Side-chain swaps in a nanobody against Streptomyces Holo

The target is Holo, from an unclassified Streptomyces, and the sequence may be one domain of it.

Target sequence: MSRPVTQVKEWILRRHPDRSDIPADLDLIENRLIDSLAFAEFLFLLEELSGRSIDRDNLQVDDFRTLTSIEEKFLGVVAR

Starting nanobody: QVQLVESGGGLVQAGGSLRLSCVVSGSGFSVLYAGWYRQAPGKQRELVAAILGDYIPDYVDSVKGRFTISKDNAKKTVYLQMNSLKPEDTADYFCNLIIVRGGLEHVWGQGTQVTVSS

Computed backbone of the complex, before any changes:
């Protein structure tokens, strides 16, 4: 199985066939790779991949701007 | 106890306009996302317009140029301005918020009926 963040990248790329890759620090929202219509479905994907509801205080749109931030904040490694 | 109450629906002739309101009650949360959905009889609920944070709103193609989503953070209200209404716009309209209160919560209103006569 690929890493959860790789699955996020692939989900985004499937919606944007004109793009072959997404750099980890690219702003997904400013570049319209995640827009308002996709956002609720995107959150569902993150919860499925992490295996839990997102329960962080003080969440902001900025927390979703890059693959790096998404991995660190929502897809972190659970201690085995 | 966060609640959403939609209003502004009703009967209107084709070509007419309506403004829907979604008033949010409660405190101790922030709004991350607002969306308007609709459900016609016998059909699945569909998203028609959404706004993420304070960014540019987005619309499905069938309502672009006719519908405008907006919000007033001070009044805790989300609006859907519907112009150039068509009979195909007839549906129950639902406001959906994703709020932050210790975590993410999805909140739905009970809906407001819009009927567009030809």
């Amino acid at each position: 199985m690929s890493r959860p963040v790789t699955q996020v990248k692939e989900w985004i790329l499937r919606r944007h066939p004109d793009r072959s890759d997404i750099p980890a620090d690219l702003d997904l929202i400013e570049n319209r790779l995640i827009d308002s219509l996709a956002f609720a479905e995107f959150l569902f994907l993150l919860e499925e991949l992490s295996g839990r509801s997102i329960d962080r205080d003080n969440l902001q749109v900025d927390d979703f701007r890059t693959l790096t931030s998404i991995e660190e904040k929502f897809l972190g490694v659970v201690a085995r | 106890q966060v609640q959403l109450v939609e209003s502004g629906g009703g009967l209107v002739q084709a070509g007419g306009s309506l403004r829907l309101s979604c008033v949010v009650s409660g405190s101790g949360f922030s709004v991350l996302y607002a969306g308007w959905y609709r459900q016609a009889p016998g059909k699945q609920r569909e998203l028609v317009a959404a706004i993420l944070g304070d960014y540019i709103p987005d619309y499905v193609d069938s309502v672009k140029g006719r519908f405008t989503i907006s919000k007033d953070n001070a009044k805790k209200t989300v609006y859907l301005q519907m112009n150039s209404l068509k009979p195909e716009d007839t549906a129950d309209y639902f406001c959906n918020l994703i709020i932050v209160r210790g975590g993410l919560e999805h909140v739905w209103g009970q809906g407001t009926q819009v009927t567009v006569s030809s």

The structures and binding outcomes here are all computer predictions, with nothing measured at the bench.

Design 1. The nanobody, numbered sequentially along its chain, takes three swaps: Ala50 to His, Gly53 to Ile and Gly103 to Arg. Ala50 in CDR2 rests against target Ser36, Gly53 grazes target Val61, and Gly103 in CDR3 skims target Ile54, Asp55 and Arg56. The design comes out far behind the start in the prediction, with no reliable binding pose. Each swap adds bulk close to the target, so crowding is plausible, though none can be singled out.

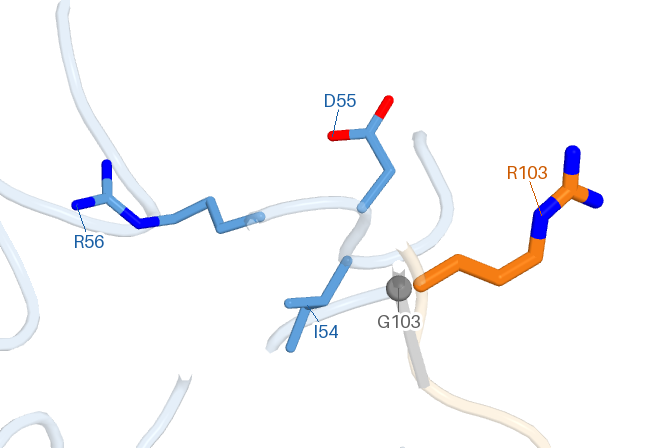
Gly103 to Arg, overlaid on the starting pose near target Ile54, Asp55 and Arg56, with the old residue gray, the new one orange and the target blue. The close-ups each come from a single predicted structure, whose polar contacts are dashed; some don't hold up in repeat predictions, and the text doesn't count them.

Design 2. The start remains the reference, meaning the best design so far, and the swaps are Tyr33 to Arg and Gly53 to Arg. Tyr33 in CDR1 lies against helical target residues Phe39 and Ala40, while Gly53 just reaches Val61. The calculation strongly disfavors the pair, and no convincing complex forms. Two long, charged side chains may be hard to accommodate beside this nonpolar surface.

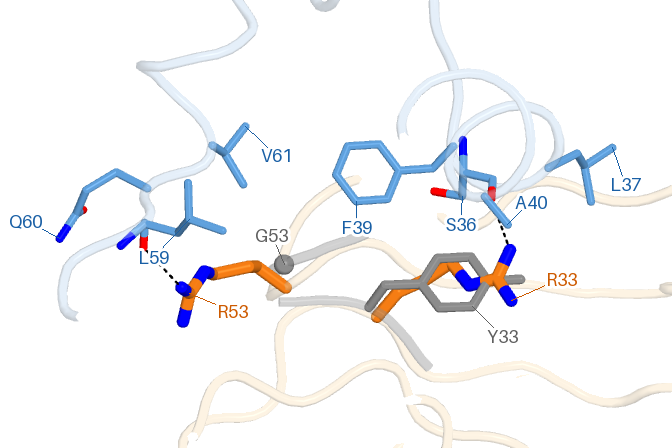
Tyr33 to Arg and Gly53 to Arg, with target residues including Phe39, Ala40 and Val61.

Design 3. Tyr55 to Asp replaces a CDR2 ring that contacts target Val61 and Arg65 and hydrogen-bonds to the latter. The prediction is essentially level, and the reference stays. Asp55 makes no lasting contact, but binder Leu52 picks up target Ile29, and backbone hydrogen bonding to target Ser36 shifts from Leu52 to Ala50 and Asp58. The tyrosine seems dispensable, perhaps because its neighbors compensate.

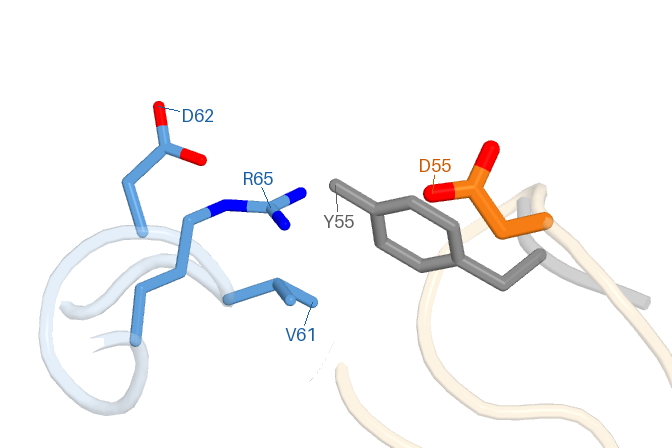
Tyr55 to Asp near target Val61, Asp62 and Arg65.

Design 4. Gly53 to Ser comes with Asp58 to Asn. Gly53 only brushes target Val61, whereas Asp58 in CDR2 forms a salt bridge with target Arg32, hydrogen-bonds to Ser36, including its backbone, and lies against Asp35 and Leu37. The result is a large predicted loss, without a dependable pose. Asn keeps the shape of Asp but drops the charge and changes one acceptor into a donor. That could outweigh any relief from repulsion by target Asp35, although the serine may contribute too.

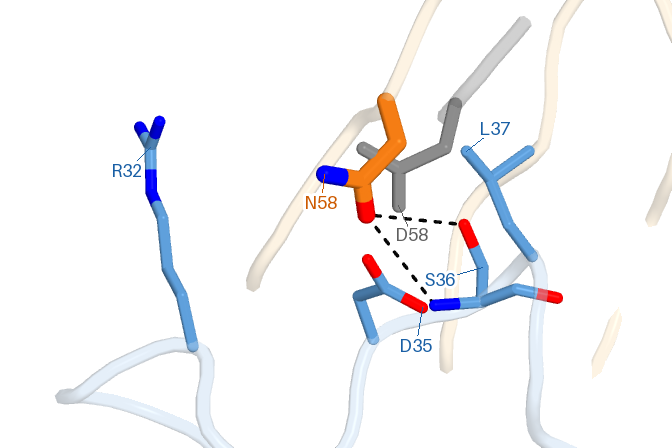
Asp58 to Asn beside target Arg32, Asp35, Ser36 and Leu37.

Design 5. Asp58 to Lys is paired with Leu104 to Phe. Asp58 holds the polar network just described, and Leu104 in CDR3 nestles against target Leu43, Ile54 and Leu59, with a backbone-to-backbone hydrogen bond to Ile54. This design underperforms badly in silico and cannot be placed with confidence. Lysine would face target Arg32 with a like charge, and the rigid ring may fit poorly where leucine sits.

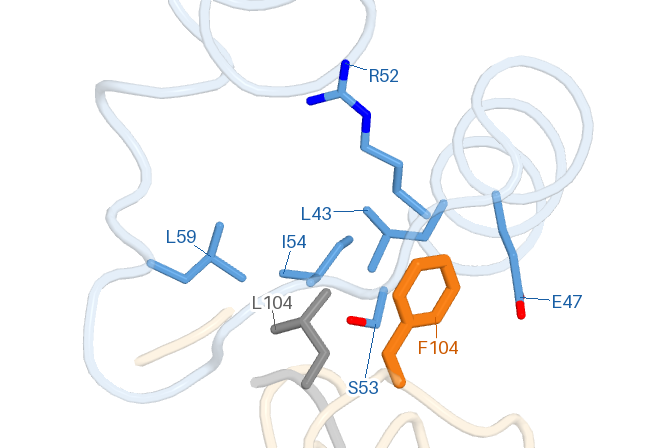
Leu104 to Phe among target residues including Leu43, Ile54 and Leu59.

Design 6. Leu32 to Phe enlarges a CDR1 side chain that sits against target Phe39, Gln60 and Val61. It comes out behind in the prediction. The ring keeps those partners and adds target Leu59 and Phe64, so the contacts alone do not explain the loss. Possibly the branched leucine matches the shape of this hydrophobic patch better than a flat ring does.

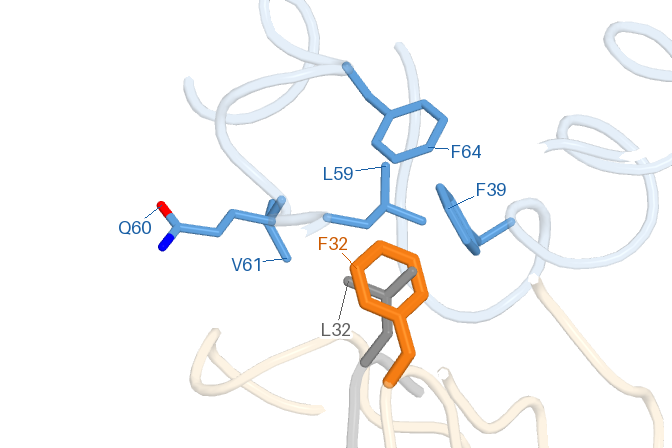
Leu32 to Phe with target Phe39, Leu59, Gln60, Val61 and Phe64.

Design 7. Ile56 to Arg changes a CDR2 residue that hardly reaches target Ser36. The calculation favors it, and it becomes the reference. The new arginine lies against target Arg32 despite their like charges, and the backbone hydrogen bond to Ser36 passes from binder Leu52 to Ala50. Arginines can stack, which may help, but the contacts offer no firm explanation.

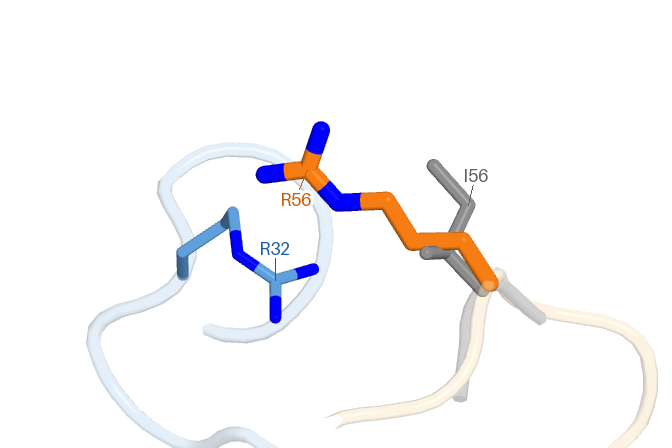
Ile56 to Arg next to target Arg32.

Design 8. The swaps are Tyr33 to His, Tyr55 to Asp and Pro57 to Arg. In the current reference, Tyr33 leans on target Phe39, Tyr55 touches Ile29 and hydrogen-bonds to Glu30 and Arg65, and Pro57 grazes Ser36. Together they give a predicted gain, and all three are carried forward. His33 keeps Phe39 and adds a hydrogen bond to the backbone of target Ser36, while binder Asp55 and Arg57 touch little or nothing. Binder Arg56 now contacts target Ile29, with Arg65 replacing Arg32 as its nearby like charge. The histidine's bond is an appealing explanation, but the credit belongs to the set.

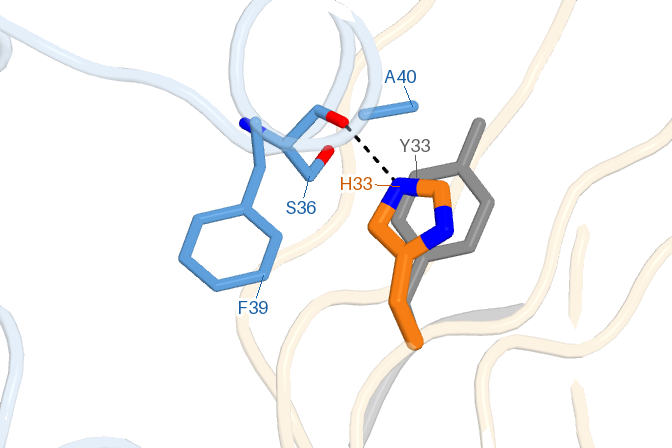
Tyr33 to His beside target Ser36, Phe39 and Ala40.

Design 9. Leu32 to Trp joins Leu104 to Glu. Leu32 now touches target Phe64 as well as Phe39, Gln60 and Val61, and Leu104 still meets Leu43, Ile54 and Leu59. The design falls far behind in the prediction, leaving no trustworthy pose. Tryptophan may be oversized, and glutamate would put a charge among hydrocarbon side chains that cannot replace the water around it.

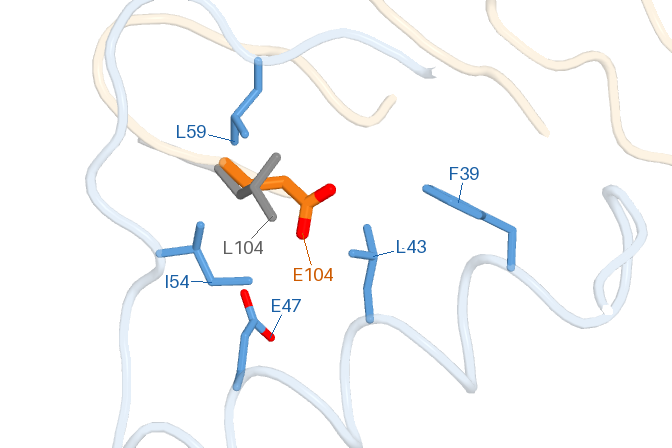
Leu104 to Glu, overlaid on the reference pose near target Leu43, Glu47, Ile54 and Leu59.

Design 10. Here the swaps are Gly53 to Tyr, Asp58 to Trp and Gly103 to Val. The glycines lightly touch target Val61 and the Ile54 to Arg56 loop respectively, while Asp58 engages target Arg32 and Ser36. The combination is heavily disfavored by the calculation, and its placement is uncertain. Tryptophan cannot reproduce a carboxylate's bonds, and replacing the glycines could crowd the interface or strain the loops.

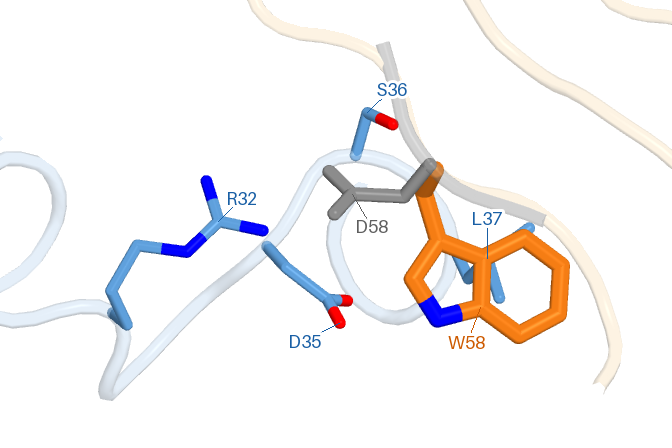
Asp58 to Trp, overlaid on the reference pose by target Arg32, Asp35, Ser36 and Leu37.

Design 11. Arg101 to Gln removes a charge from a CDR3 position with no persistent target contact. The design performs about the same in silico, so the swap is not kept. Glutamine stays clear of the target too, suggesting that this side chain contributes little.

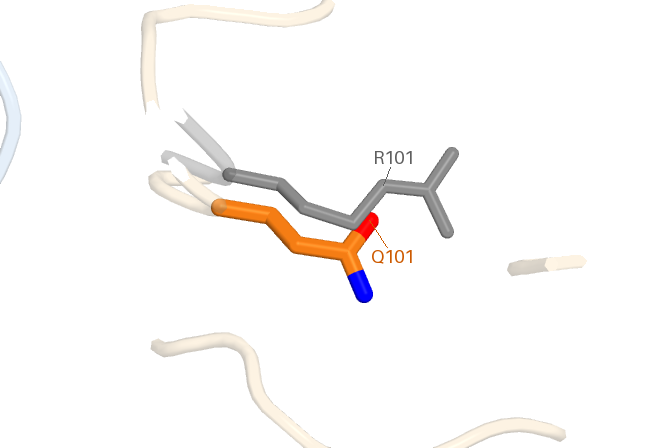
Arg101 to Gln, with no target residue close enough to draw.

Design 12. Gly53 to Ser returns, with Leu104 to Met. Gly53 skims target Val61, and Leu104 rests on Leu43, Ile54 and Leu59. A predicted loss follows. Methionine keeps leucine's contacts and backbone bond and also reaches target Glu47, while serine still only grazes Val61. Binder Asp54 gains a salt bridge with target Arg65, but binder Leu52 loses Ile29. Methionine's flexibility or a shift in CDR2 could be the cost. Since Ser53 permits a pose here, Asp58 to Asn looks the likelier cause of the collapse in design 4, although the background differs.

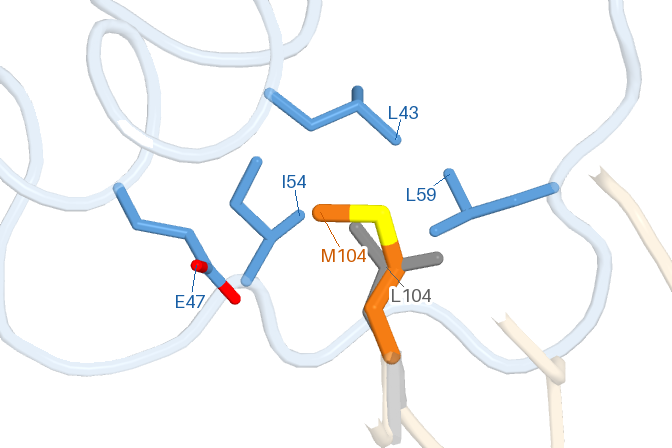
Leu104 to Met with target Leu43, Glu47, Ile54 and Leu59.

Design 13. This one combines Arg56 to Gln, Ile98 to Tyr and Val100 to Lys. In the reference, binder Arg56 contacts target Ile29, forms a salt bridge with Glu30 and has a backbone hydrogen bond to Ser36. In CDR3, Ile98 covers target Ala40 and Leu43, and Val100 touches Leu59. The design underperforms by a wide margin in silico, with no settled pose. Removing the salt bridge, enlarging position 98 and putting a charge beside a leucine could each contribute.

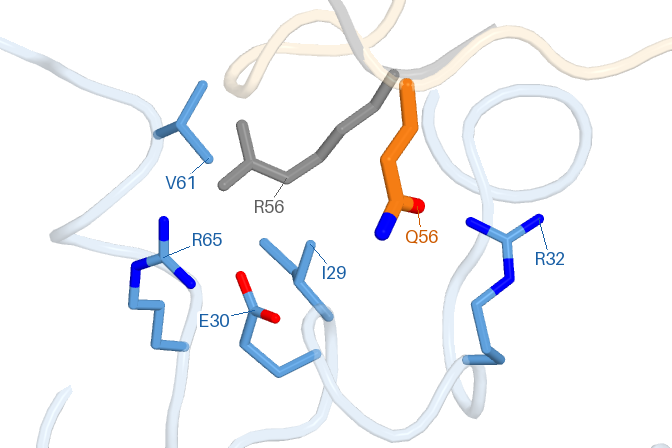
Arg56 to Gln, overlaid on the reference pose near target Ile29, Glu30, Arg32 and Arg65.

Design 14. Leu32 to Ser puts a small polar group where leucine meets target Phe39, Gln60, Val61 and Phe64. The predicted loss is large, and this swap alone leaves no credible pose. Serine probably cannot fill or shield the hydrophobic patch. With design 6, this suggests that the site wants a nonpolar side chain of about leucine's size.

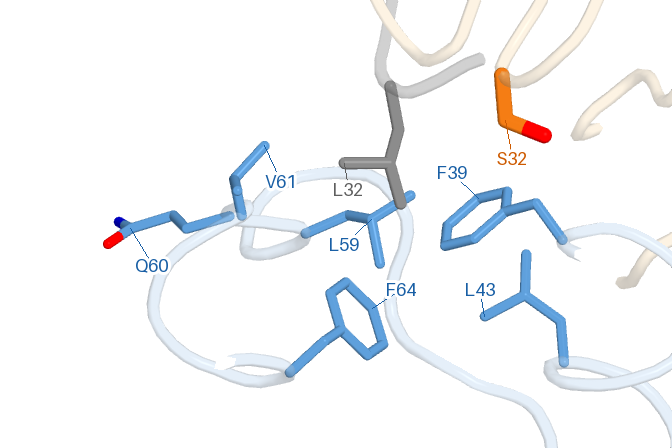
Leu32 to Ser amid target residues including Phe39, Gln60, Val61 and Phe64.

Design 15. Val31 to Ile in CDR1 accompanies Glu105 to Arg in CDR3, and neither old residue contacts the target consistently. The pair comes out ahead in the prediction and becomes the reference. Neither new residue makes a steady contact either, so the interface does not explain the gain. Loop support or long-range attraction to the acidic target are possibilities.

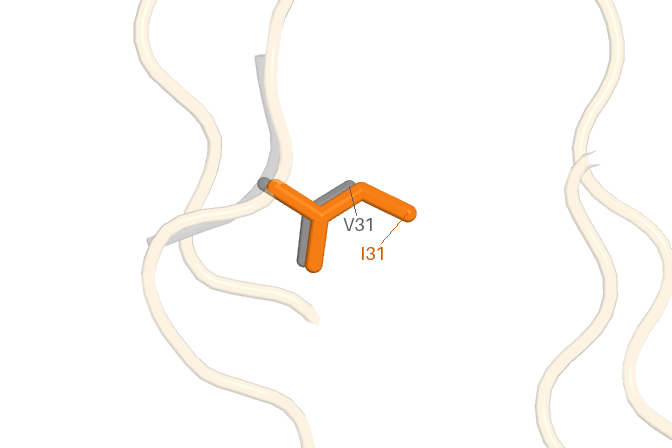
Val31 to Ile, with no target residue within drawing range.

Design 16. The swaps are Ser30 to Asn, Ile98 to Leu and Val100 to Phe. Ser30 in CDR1 has no regular partner, Ile98 lies on target Ala40 and Leu43, and Val100 now meets Asn58 and Leu59. The calculation sharply disfavors the set and yields no reliable complex. Both CDR3 swaps stay hydrophobic, so shape may matter there, though an effect of Asn30 cannot be excluded.

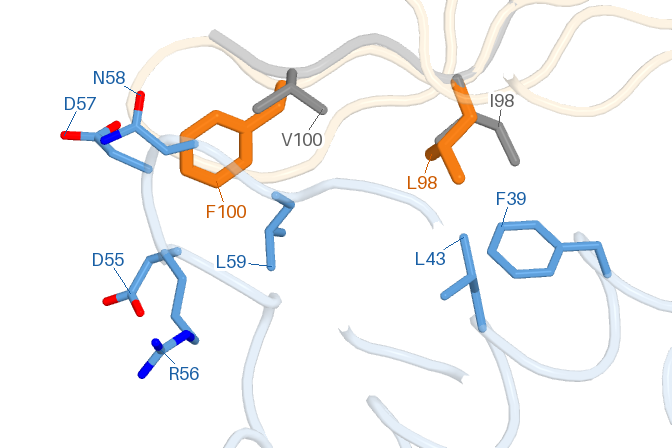
Ile98 to Leu and Val100 to Phe, overlaid on the reference pose near target Leu43, Asn58 and Leu59.

Design 17. Leu32 to Trp is combined with Arg56 to Met. Leu32 contacts target Phe39, Gln60, Val61 and Phe64, and binder Arg56 touches Ile29 and pairs with Glu30. The design lands far behind in the prediction, though it retains a pose. Tryptophan gains target Leu59 but loses Phe39, and binder Val100 loses Leu59, as if the large ring displaces it. Methionine touches target Ile29 and Asp35 but cannot form the salt bridge. Either swap could account for the loss.

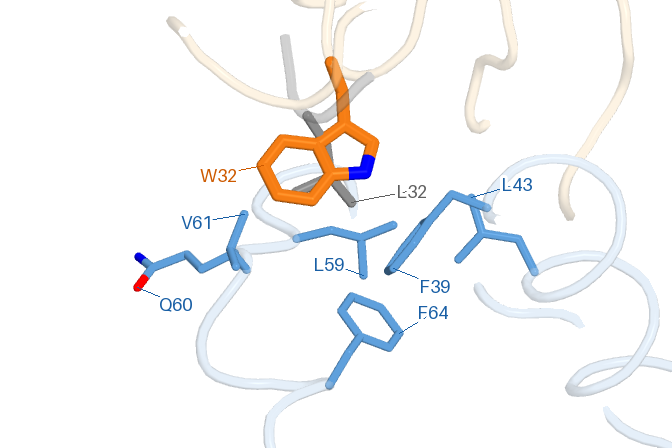
Leu32 to Trp with target residues including Phe39, Leu59, Val61 and Phe64.

The best overall is design 15, which comes out far ahead of the start in the prediction and has a confidently modelled interface. It carries Val31 to Ile, Tyr33 to His, Tyr55 to Asp, Ile56 to Arg, Pro57 to Arg and Glu105 to Arg.

Final nanobody: QVQLVESGGGLVQAGGSLRLSCVVSGSGFSILHAGWYRQAPGKQRELVAAILGDDRRDYVDSVKGRFTISKDNAKKTVYLQMNSLKPEDTADYFCNLIIVRGGLRHVWGQGTQVTVSS

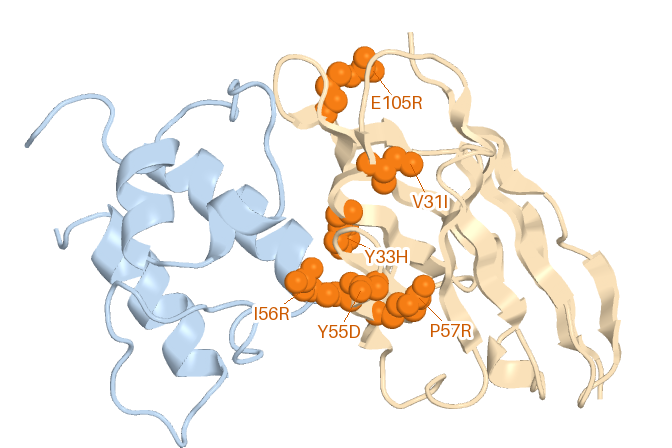
The whole final complex, with the target pale blue, the nanobody pale orange and side chains that differ from the start as orange spheres.

On the target's hydrophobic face, the predictions favor medium-sized aliphatic side chains. The clearest case is binder Leu32 against target Phe39, Val61 and Phe64, where Phe is disfavored and Ser far more so. Binder Ile98, Val100 and Leu104 cover target Ala40, Leu43, Ile54 and Leu59, while Leu52 meets Phe39 and Val61 and framework Leu47 meets Leu37.

Around the target's Ser36 loop, the favored arrangement is polar: binder Asp58 pairs with target Arg32 and bonds to Ser36, His33 and the backbone of Ala50 add hydrogen bonds to Ser36, and binder Arg56 reaches target Glu30. Binder positions 55 and 101 tolerate the swaps tried.

The predictions argue against removing the charge of Asp58, putting charges or large rings in place of the aliphatic contacts, and enlarging Ala50, Gly53 or Gly103. Apart from Leu32, those warnings rest on combined swaps, so they are less certain for any single position.